Target, a bacterial PqqD family protein: MSSRPKTPLNRYDALACVPVKSVAVEEHAAEDGTLVLSYPFGYRPMFQKIRRLVGRNPSSGFTRKVELDLLGVGVWHLIDGKTNVRTIIQRFARAHALDLKEAEVSVTLFLRSLGKKGLIGMR

Starting antibody Fv, with heavy and light chains each numbered sequentially: VH: QVQLVQSGAEVKKPGASVKVSCKASGYTSTKHDTNWVRQAPGQGLEWMGEIMANGWMKYYDEKFQGRVTMTRDTSISTAYMELSRLRSDDTAVYYCARTKIEEDNSLAYWGQGTTVTVSS VL: DIQMTQSPSFLSASVGDRVTITCRASQSVDTDVAWYQQKPEKAPKRLIYKADKLESGVPSRFSGSGSGTEFTLTISSLQPEDFATYYCQQDYGSGFTFGQGTKLEIK

Folding the sequences together gives this model.
Amino acid sequence: MSSRPKTPLNRYDALACVPVKSVAVEEHAAEDGTLVLSYPFGYRPMFQKIRRLVGRNPSSGFTRKVELDLLGVGVWHLIDGKTNVRTIIQRFARAHALDLKEAEVSVTLFLRSLGKKGLIGMR
Amino acid sequence: QVQLVQSGAEVKKPGASVKVSCKASGYTSTKHDTNWVRQAPGQGLEWMGEIMANGWMKYYDEKFQGRVTMTRDTSISTAYMELSRLRSDDTAVYYCARTKIEEDNSLAYWGQGTTVTVSS
Amino acid sequence: DIQMTQSPSFLSASVGDRVTITCRASQSVDTDVAWYQQKPEKAPKRLIYKADKLESGVPSRFSGSGSGTEFTLTISSLQPEDFATYYCQQDYGSGFTFGQGTKLEIK
Repeated sequence: MSSRPKTPLNRYDALACVPVKSVAVEEHAAEDGTLVLSYPFGYRPMFQKIRRLVGRNPSSGFTRKVELDLLGVGVWHLIDGKTNVRTIIQRFARAHALDLKEAEVSVTLFLRSLGKKGLIGMR
Repeated sequence: QVQLVQSGAEVKKPGASVKVSCKASGYTSTKHDTNWVRQAPGQGLEWMGEIMANGWMKYYDEKFQGRVTMTRDTSISTAYMELSRLRSDDTAVYYCARTKIEEDNSLAYWGQGTTVTVSS
Repeated sequence: DIQMTQSPSFLSASVGDRVTITCRASQSVDTDVAWYQQKPEKAPKRLIYKADKLESGVPSRFSGSGSGTEFTLTISSLQPEDFATYYCQQDYGSGFTFGQGTKLEIK
């Protein structure tokens, strides 16, 4: 029921959201500047509740890895929990000398993918 | 409409690698994510992983972590999936599939499939 | 991984029958479920996306419903060309898993 969609956010509301990195994400940088994000996954709410009831840490013991290339790393480093999506797009476009509309499309798709993976949330 | 054309059938020995290509043609778009799905003979569909259209992010199913590499070449609208250290149970048809922008992450466009046979 | 469990695994029905295939997710996937039809030696074809949205060019006898953990694909009046295997897939989580498939045979 918490998944029941309400009135969808319009573009301006989505651009005003502030992405926040999941505290569970571990970053592993490679020498070439690419990044592997490791995070716990596969943890169902029922299993976590059961583990707490029996006194175990709710860790799933299951780790997923996502690989970011240099441009993905560029956006990832702009996610500081204080900067909204619009500003992230503007900074990314400036840093990479990109057309602002092209940066908006690419950055918002990337942020949505991070959200689907549970790597970020929106405030 | 987008058409996905995959490279031809491959016969490999155990321990070898295979690299399957998937070229988008017709409507040019660099905004669609590419997924790879395989199907062993008589079996169901098995999702292998995805690569964003722009290559910024890749995600592999855990079963294939360490053996699969997904890449792309935007200049020729082509995605690649390479599977290493092949074994006989990797014998399957390998599909590339793409999403539509602004709908969801499900797979609107499918390649014709590439049969990979690994002879023990 | 979010597991998708289809039922039945095998179904035999007559032309004109109403057929329902169920898919259950191991956790809520909102409405992020798609349905695919696959005929022998062919690539899968998307029928339904976002649980209930019909793909362009798919006959209206196909419909989808559900949200959360329970999803159905319905064929309102089975036709001979509907002989195929049907798969559900979630696209909510980090990996996009398929159900094991439902093979539909026409009597």

All structures and binding changes described here come from computation, not from measurement.

## Round 1: heavy Trp56

Assume glycine is introduced in place of heavy Trp56. Is binding to the target predicted to drop?

Result: Yes, it is predicted to drop sharply, so the starting design remains the baseline. In CDR-H2, the tryptophan rests against target Asp69, Leu71, Gly72, Val75, Phe92, Ser106, Val107 and Phe110, and its backbone hydrogen-bonds to that of Asp69. With glycine, no reliable bound structure emerges. Leaving this largely hydrophobic pocket empty probably removes an anchor.

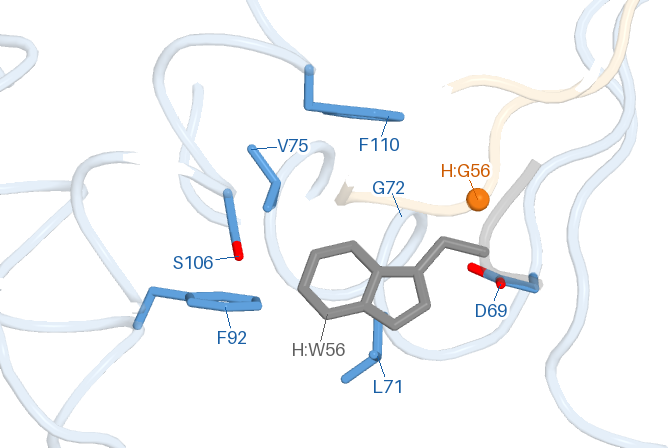
Glycine in place of heavy Trp56 near target Asp69, Leu71 and Phe110, with the old residue gray, the new one orange and the target's residues blue. Dashes in these pictures mark polar contacts in a single prediction; the description keeps to bonds found in a majority of the models.

## Round 2: light Ser94

Does lysine in place of light Ser94 hurt predicted binding?

Result: Yes, it hurts in the model, and serine stays. This CDR-L3 serine lies against target Phe41, whereas lysine meets target Phe62 instead. A small side chain may suit these aromatic loop residues better than a long, charged one.

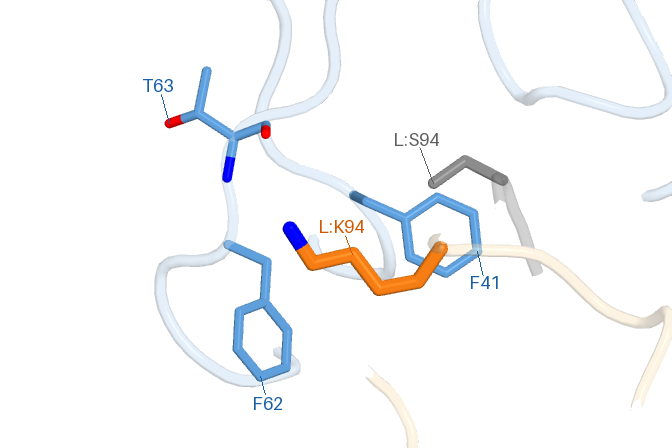
Lysine in place of light Ser94 near target Phe41, Phe62 and Thr63, with the old binder overlaid on the new pose.

## Round 3: heavy Trp56

Does predicted binding get worse or better with valine in place of heavy Trp56?

Result: Much worse, most likely, and the baseline stands. The model cannot settle on a placement for this variant. Valine is hydrophobic, but its short, branched side chain probably cannot span the pocket from target Leu71 to Phe110 as tryptophan does.

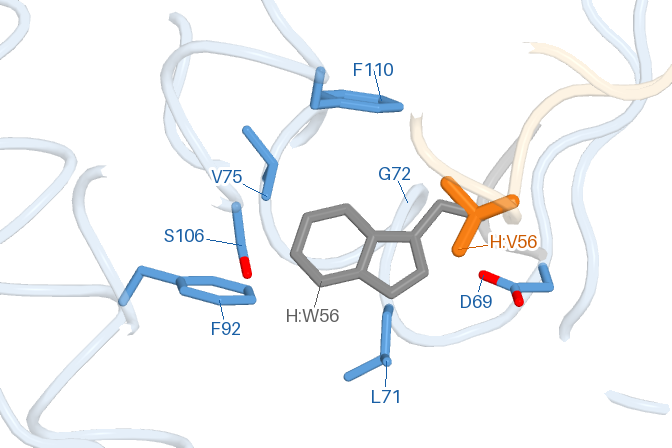
Valine in place of heavy Trp56, with target Leu71, Val75, Phe92 and Phe110.

## Round 4: heavy Met57

Compare the baseline with a variant carrying glutamine in place of heavy Met57: which is predicted to bind more tightly?

Result: The baseline, by a wide predicted margin, so methionine is kept. This CDR-H2 residue nestles against Val66 and Leu68 on a target strand and Ser113 and Lys117 on a target helix. Glutamine yields no dependable complex. It is similar in length, which suggests that the trouble lies in putting a polar amide against nonpolar side chains.

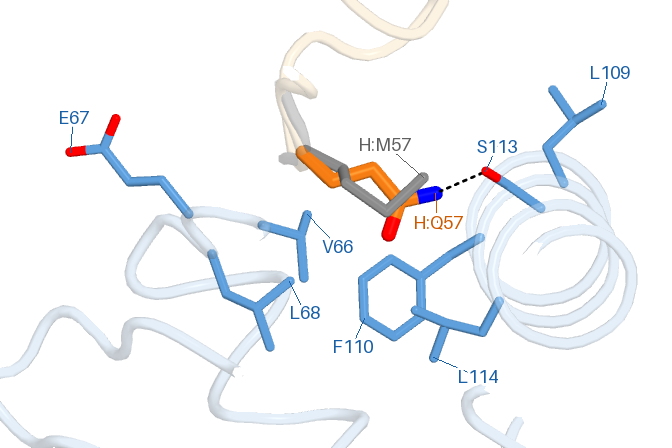
Glutamine in place of heavy Met57, with target Val66, Leu68, Phe110 and Ser113.

## Round 5: heavy Trp56

Which direction does predicted binding move with asparagine in place of heavy Trp56?

Result: Steeply downward in the model, leaving the baseline unchanged. No convincing bound arrangement is found. Small and polar, asparagine seems a poor substitute for a broad ring against target Leu71, Val75 and Phe92.

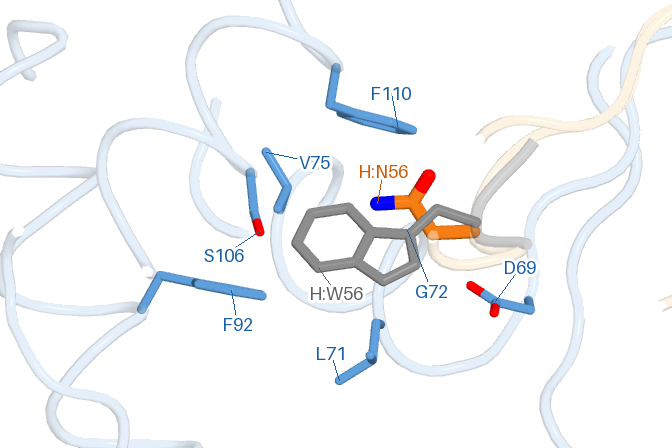
Asparagine in place of heavy Trp56, with target Asp69, Leu71, Val75 and Phe92.

## Round 6: heavy Trp56

Suppose leucine is put in place of heavy Trp56. Is binding predicted to drop?

Result: Yes, a large drop is predicted, and tryptophan stays. The model again fails to place the antibody with confidence. Leucine offers more nonpolar surface than valine, so the pocket appears to need the size or flat shape of the indole ring as well as its hydrophobicity.

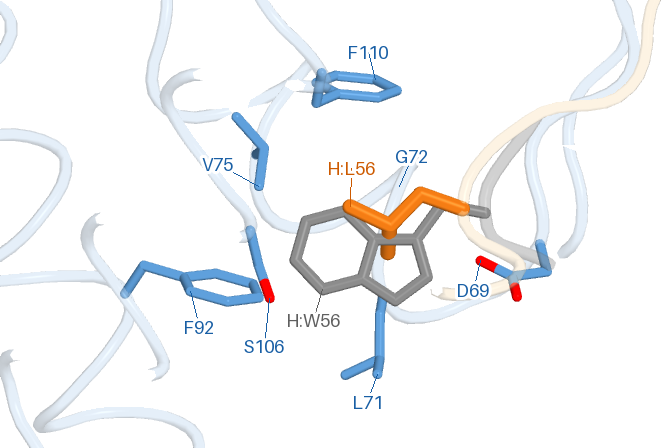
Leucine in place of heavy Trp56, with target Leu71, Gly72, Phe92 and Phe110.

## Round 7: heavy Trp56

Does lysine in place of heavy Trp56 hurt modelled binding?

Result: Yes, it is predicted to hurt severely, and the baseline holds. There is no trustworthy structure from which to read new contacts. Lysine is long but narrow, and occupying the tryptophan's site would probably mean burying a charge among hydrophobic target residues.

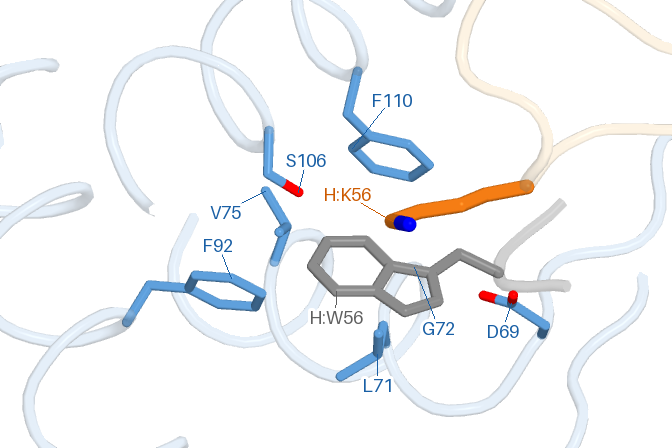
Lysine in place of heavy Trp56, with target Asp69, Val75, Ser106 and Phe110.

## Round 8: heavy Asn54

Is binding expected to get worse or better with phenylalanine in place of heavy Asn54?

Result: Better, most likely, and the mutation enters the baseline. The CDR-H2 asparagine only grazes target Asp69 and Ser106, while phenylalanine settles against Ser106 and Leu109 on the target helix. Covering the leucine with a nonpolar ring plausibly explains the gain.

Other contacts change too. Heavy Ala53 now meets target Phe110, and light Ser94 meets target Arg64. Heavy Met52 lets go of target Leu109 and Phe110, and heavy Trp56 of target Val75.

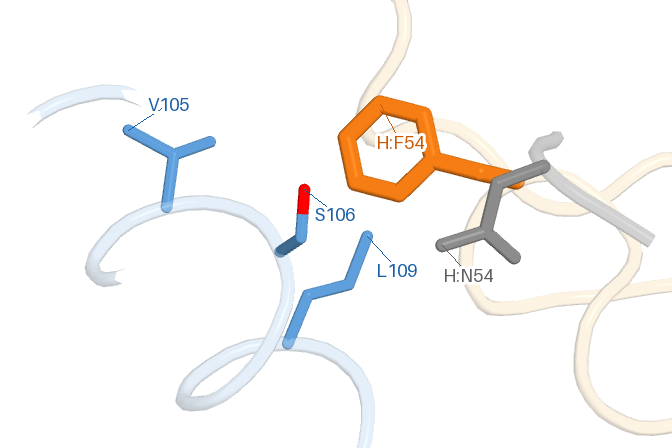
Phenylalanine in place of heavy Asn54, with target Val105, Ser106 and Leu109.

## Round 9: light Gly95

Which is predicted to bind more tightly, the baseline or a variant with threonine in place of light Gly95?

Result: The prediction favors the baseline, so glycine remains. This CDR-L3 glycine brushes target Arg64 and Lys117, and threonine brushes only Arg64. Such faint contacts do not explain the loss.

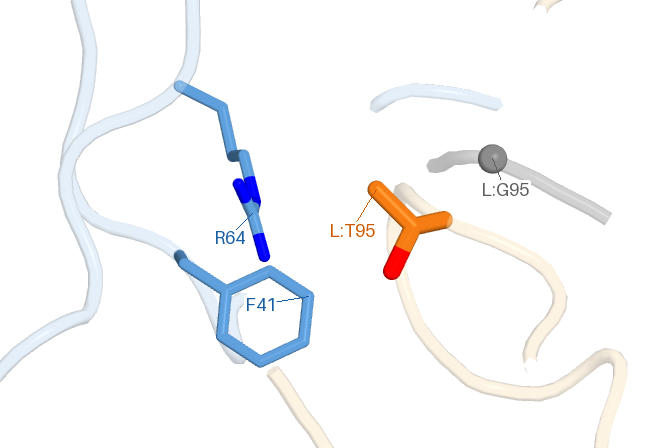
Threonine in place of light Gly95, with target Phe41 and Arg64.

## Round 10: light Asp32

Which way does computed binding move with glutamate in place of light Asp32?

Result: Upward in the model, and glutamate is carried forward. The mutation lengthens this CDR-L1 side chain while preserving its charge, but neither residue holds a consistent contact with the target here. Elsewhere, heavy Gln65 gains a hydrogen bond to target Glu67, so the benefit may be indirect.

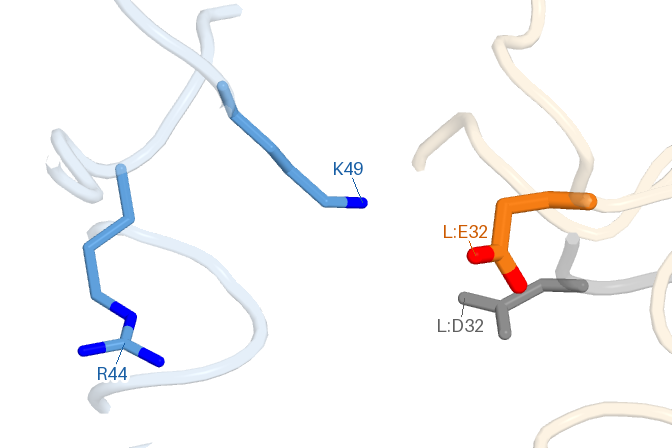
Glutamate in place of light Asp32, with target Arg44 and Lys49.

## Round 11: heavy Phe54

Assume histidine is introduced in place of heavy Phe54. Is binding predicted to fall?

Result: Yes, it is predicted to fall a long way, so phenylalanine is retained. Histidine keeps the contact with target Leu109, trades Ser106 for Phe110 and hydrogen-bonds to Ser113. The antibody shifts, separating heavy Ala53 from target Phe110, and heavy Tyr60 and Gln65 from target Glu67. Since asparagine also does worse than phenylalanine, this site seems to prefer a nonpolar side chain, even when a polar one finds a hydrogen bond.

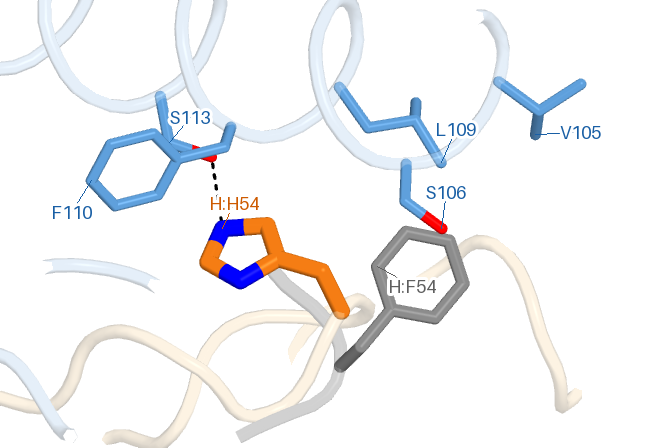
Histidine in place of heavy Phe54, with target Ser106, Leu109, Phe110 and Ser113.

## Round 12: heavy Tyr59 and Asn105, light Phe96

Does it hurt predicted binding to combine aspartate in place of heavy Tyr59, aspartate in place of heavy Asn105 and tyrosine in place of light Phe96?

Result: No, it is predicted to help, and all three mutations join the baseline. In CDR-H2, heavy Tyr59 hydrogen-bonds to target Arg64 and lies along Arg64, Lys65 and Val66. Its replacement forms salt bridges with target Arg64 and Lys117 and still touches Val66. In CDR-H3, heavy Asn105 hardly reaches target Lys116, whereas aspartate rests against it in a salt bridge. In CDR-L3, light Phe96 has no lasting contact, and tyrosine only skims target Lys116 and Lys117.

The antibody also moves. Heavy Lys31 reaches target Val105 and light Asp91 gains a backbone hydrogen bond with target Lys116, while heavy Tyr60 and Gln65 lose target Glu67. Matching acids to a basic patch is a plausible reason for the gain, but no single mutation can be credited.

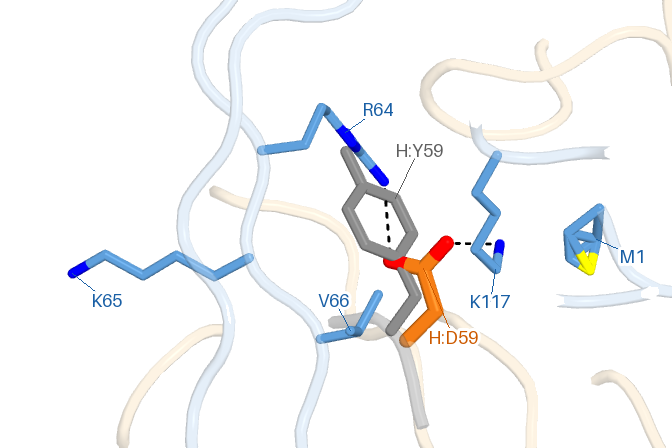
Aspartate in place of heavy Tyr59, with target Arg64, Lys65, Val66 and Lys117.

## Round 13: heavy Lys31

Does modelled binding get worse or better with tyrosine in place of heavy Lys31?

Result: Most likely neither, so lysine stays. Both residues lean on target Val105 and Leu109 from CDR-H1, although the antibody's position changes. The hydrocarbon stem of lysine and the ring of tyrosine may cover this patch about equally well.

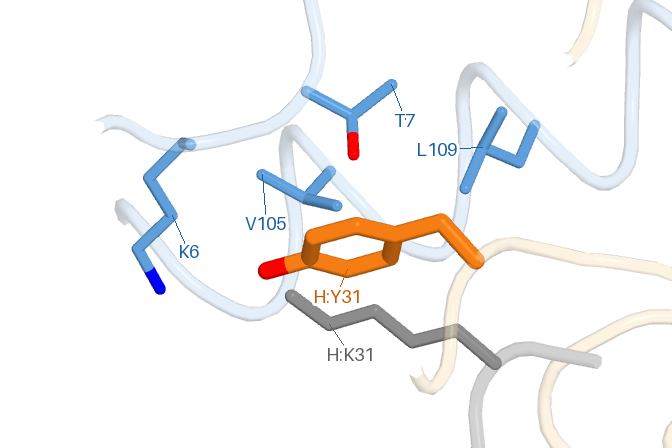
Tyrosine in place of heavy Lys31, with target Lys6, Thr7, Val105 and Leu109.

## Round 14: heavy Asp33

Compare glutamate in place of heavy Asp33 with the baseline: which gives tighter predicted binding?

Result: Neither; they look equivalent in the model, and aspartate is kept. Neither acid engages the target steadily from this CDR-H1 position. As the antibody shifts, light Tyr96 gains a hydrogen bond to target Lys117 and light Asp91 loses its bond to target Lys116, changes that may offset each other.

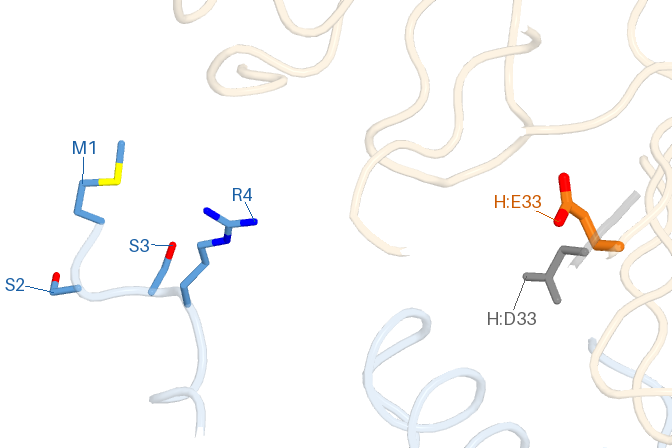
Glutamate in place of heavy Asp33, with target Met1, Ser2, Ser3 and Arg4.

## Round 15: heavy His32, Trp56 and Glu103

Which direction does predicted binding move with aspartate in place of heavy His32, glycine in place of heavy Trp56 and isoleucine in place of heavy Glu103?

Result: Downward in the model, so none is adopted. Heavy position 32, in CDR-H1, has no stable target contact before or after. In CDR-H3, isoleucine loses the glutamate's glancing contact with target Arg112. Glycine keeps a backbone hydrogen bond to target Asp69 but gives up all the tryptophan's packing.

The antibody repositions, with heavy Phe54 leaving target Leu109 for Leu71 and Val75, and heavy Met52 leaving target Lys117 for Phe110. This partial refilling of the pocket may be why the loss is milder than in round 1. The missing tryptophan is the likeliest cause of the drop, though the other mutations may contribute.

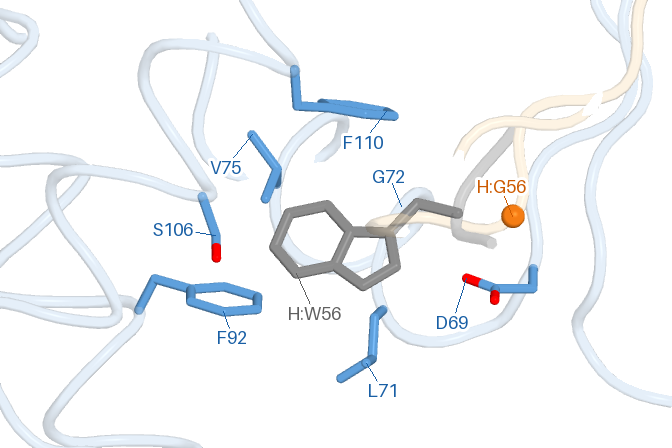
Glycine in place of heavy Trp56, with target Asp69, Leu71, Val75 and Phe110.

## What the predictions favor

The best design is the baseline from round 12: VH: QVQLVQSGAEVKKPGASVKVSCKASGYTSTKHDTNWVRQAPGQGLEWMGEIMAFGWMKDYDEKFQGRVTMTRDTSISTAYMELSRLRSDDTAVYYCARTKIEEDDSLAYWGQGTTVTVSS VL: DIQMTQSPSFLSASVGDRVTITCRASQSVDTEVAWYQQKPEKAPKRLIYKADKLESGVPSRFSGSGSGTEFTLTISSLQPEDFATYYCQQDYGSGYTFGQGTKLEIK

It carries heavy Phe54, Asp59 and Asp105 with light Glu32 and Tyr96. Its interface is modelled with confidence, and it is predicted to bind far better than the starting design.

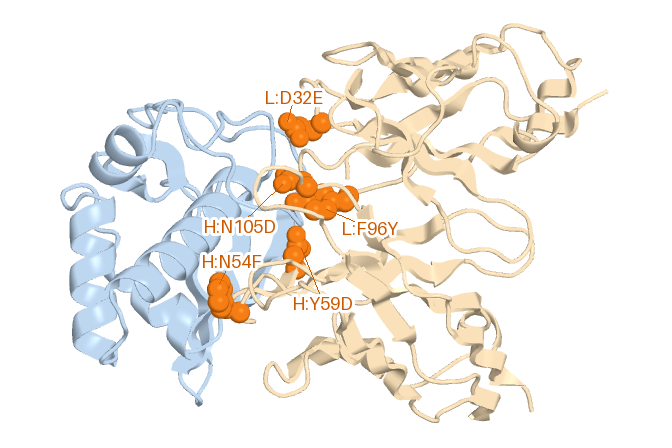
The whole final complex, with the target pale blue, the binder pale orange and the side chains that differ from the start as orange spheres.

The predictions favor a hydrophobic core built on CDR-H2. Heavy Trp56 fills the pocket around target Leu71, Phe92 and Phe110, heavy Met57 covers target Val66 and Leu68, and heavy Phe54 covers target Ser106 and Leu109. Backbone hydrogen bonds join heavy Trp56 to target Asp69 and heavy Lys58 to target Glu67.

Beside this core, they favor acids facing the target's basic residues, although these pairings are not all tested separately. In the final model, target Arg64 pairs with heavy Asp59 and light Asp1, and target Lys117 with heavy Glu50 and Asp59. Target Lys116 pairs with heavy Asp105 and with light Glu32, a salt bridge not seen in round 10.

Tyrosine at heavy 31 and glutamate at heavy 33 are tolerated without predicted gain. The predictions argue against lysine for light Ser94 and threonine for light Gly95, and most strongly against a smaller residue at heavy 56 or a more polar one at heavy 54 or 57.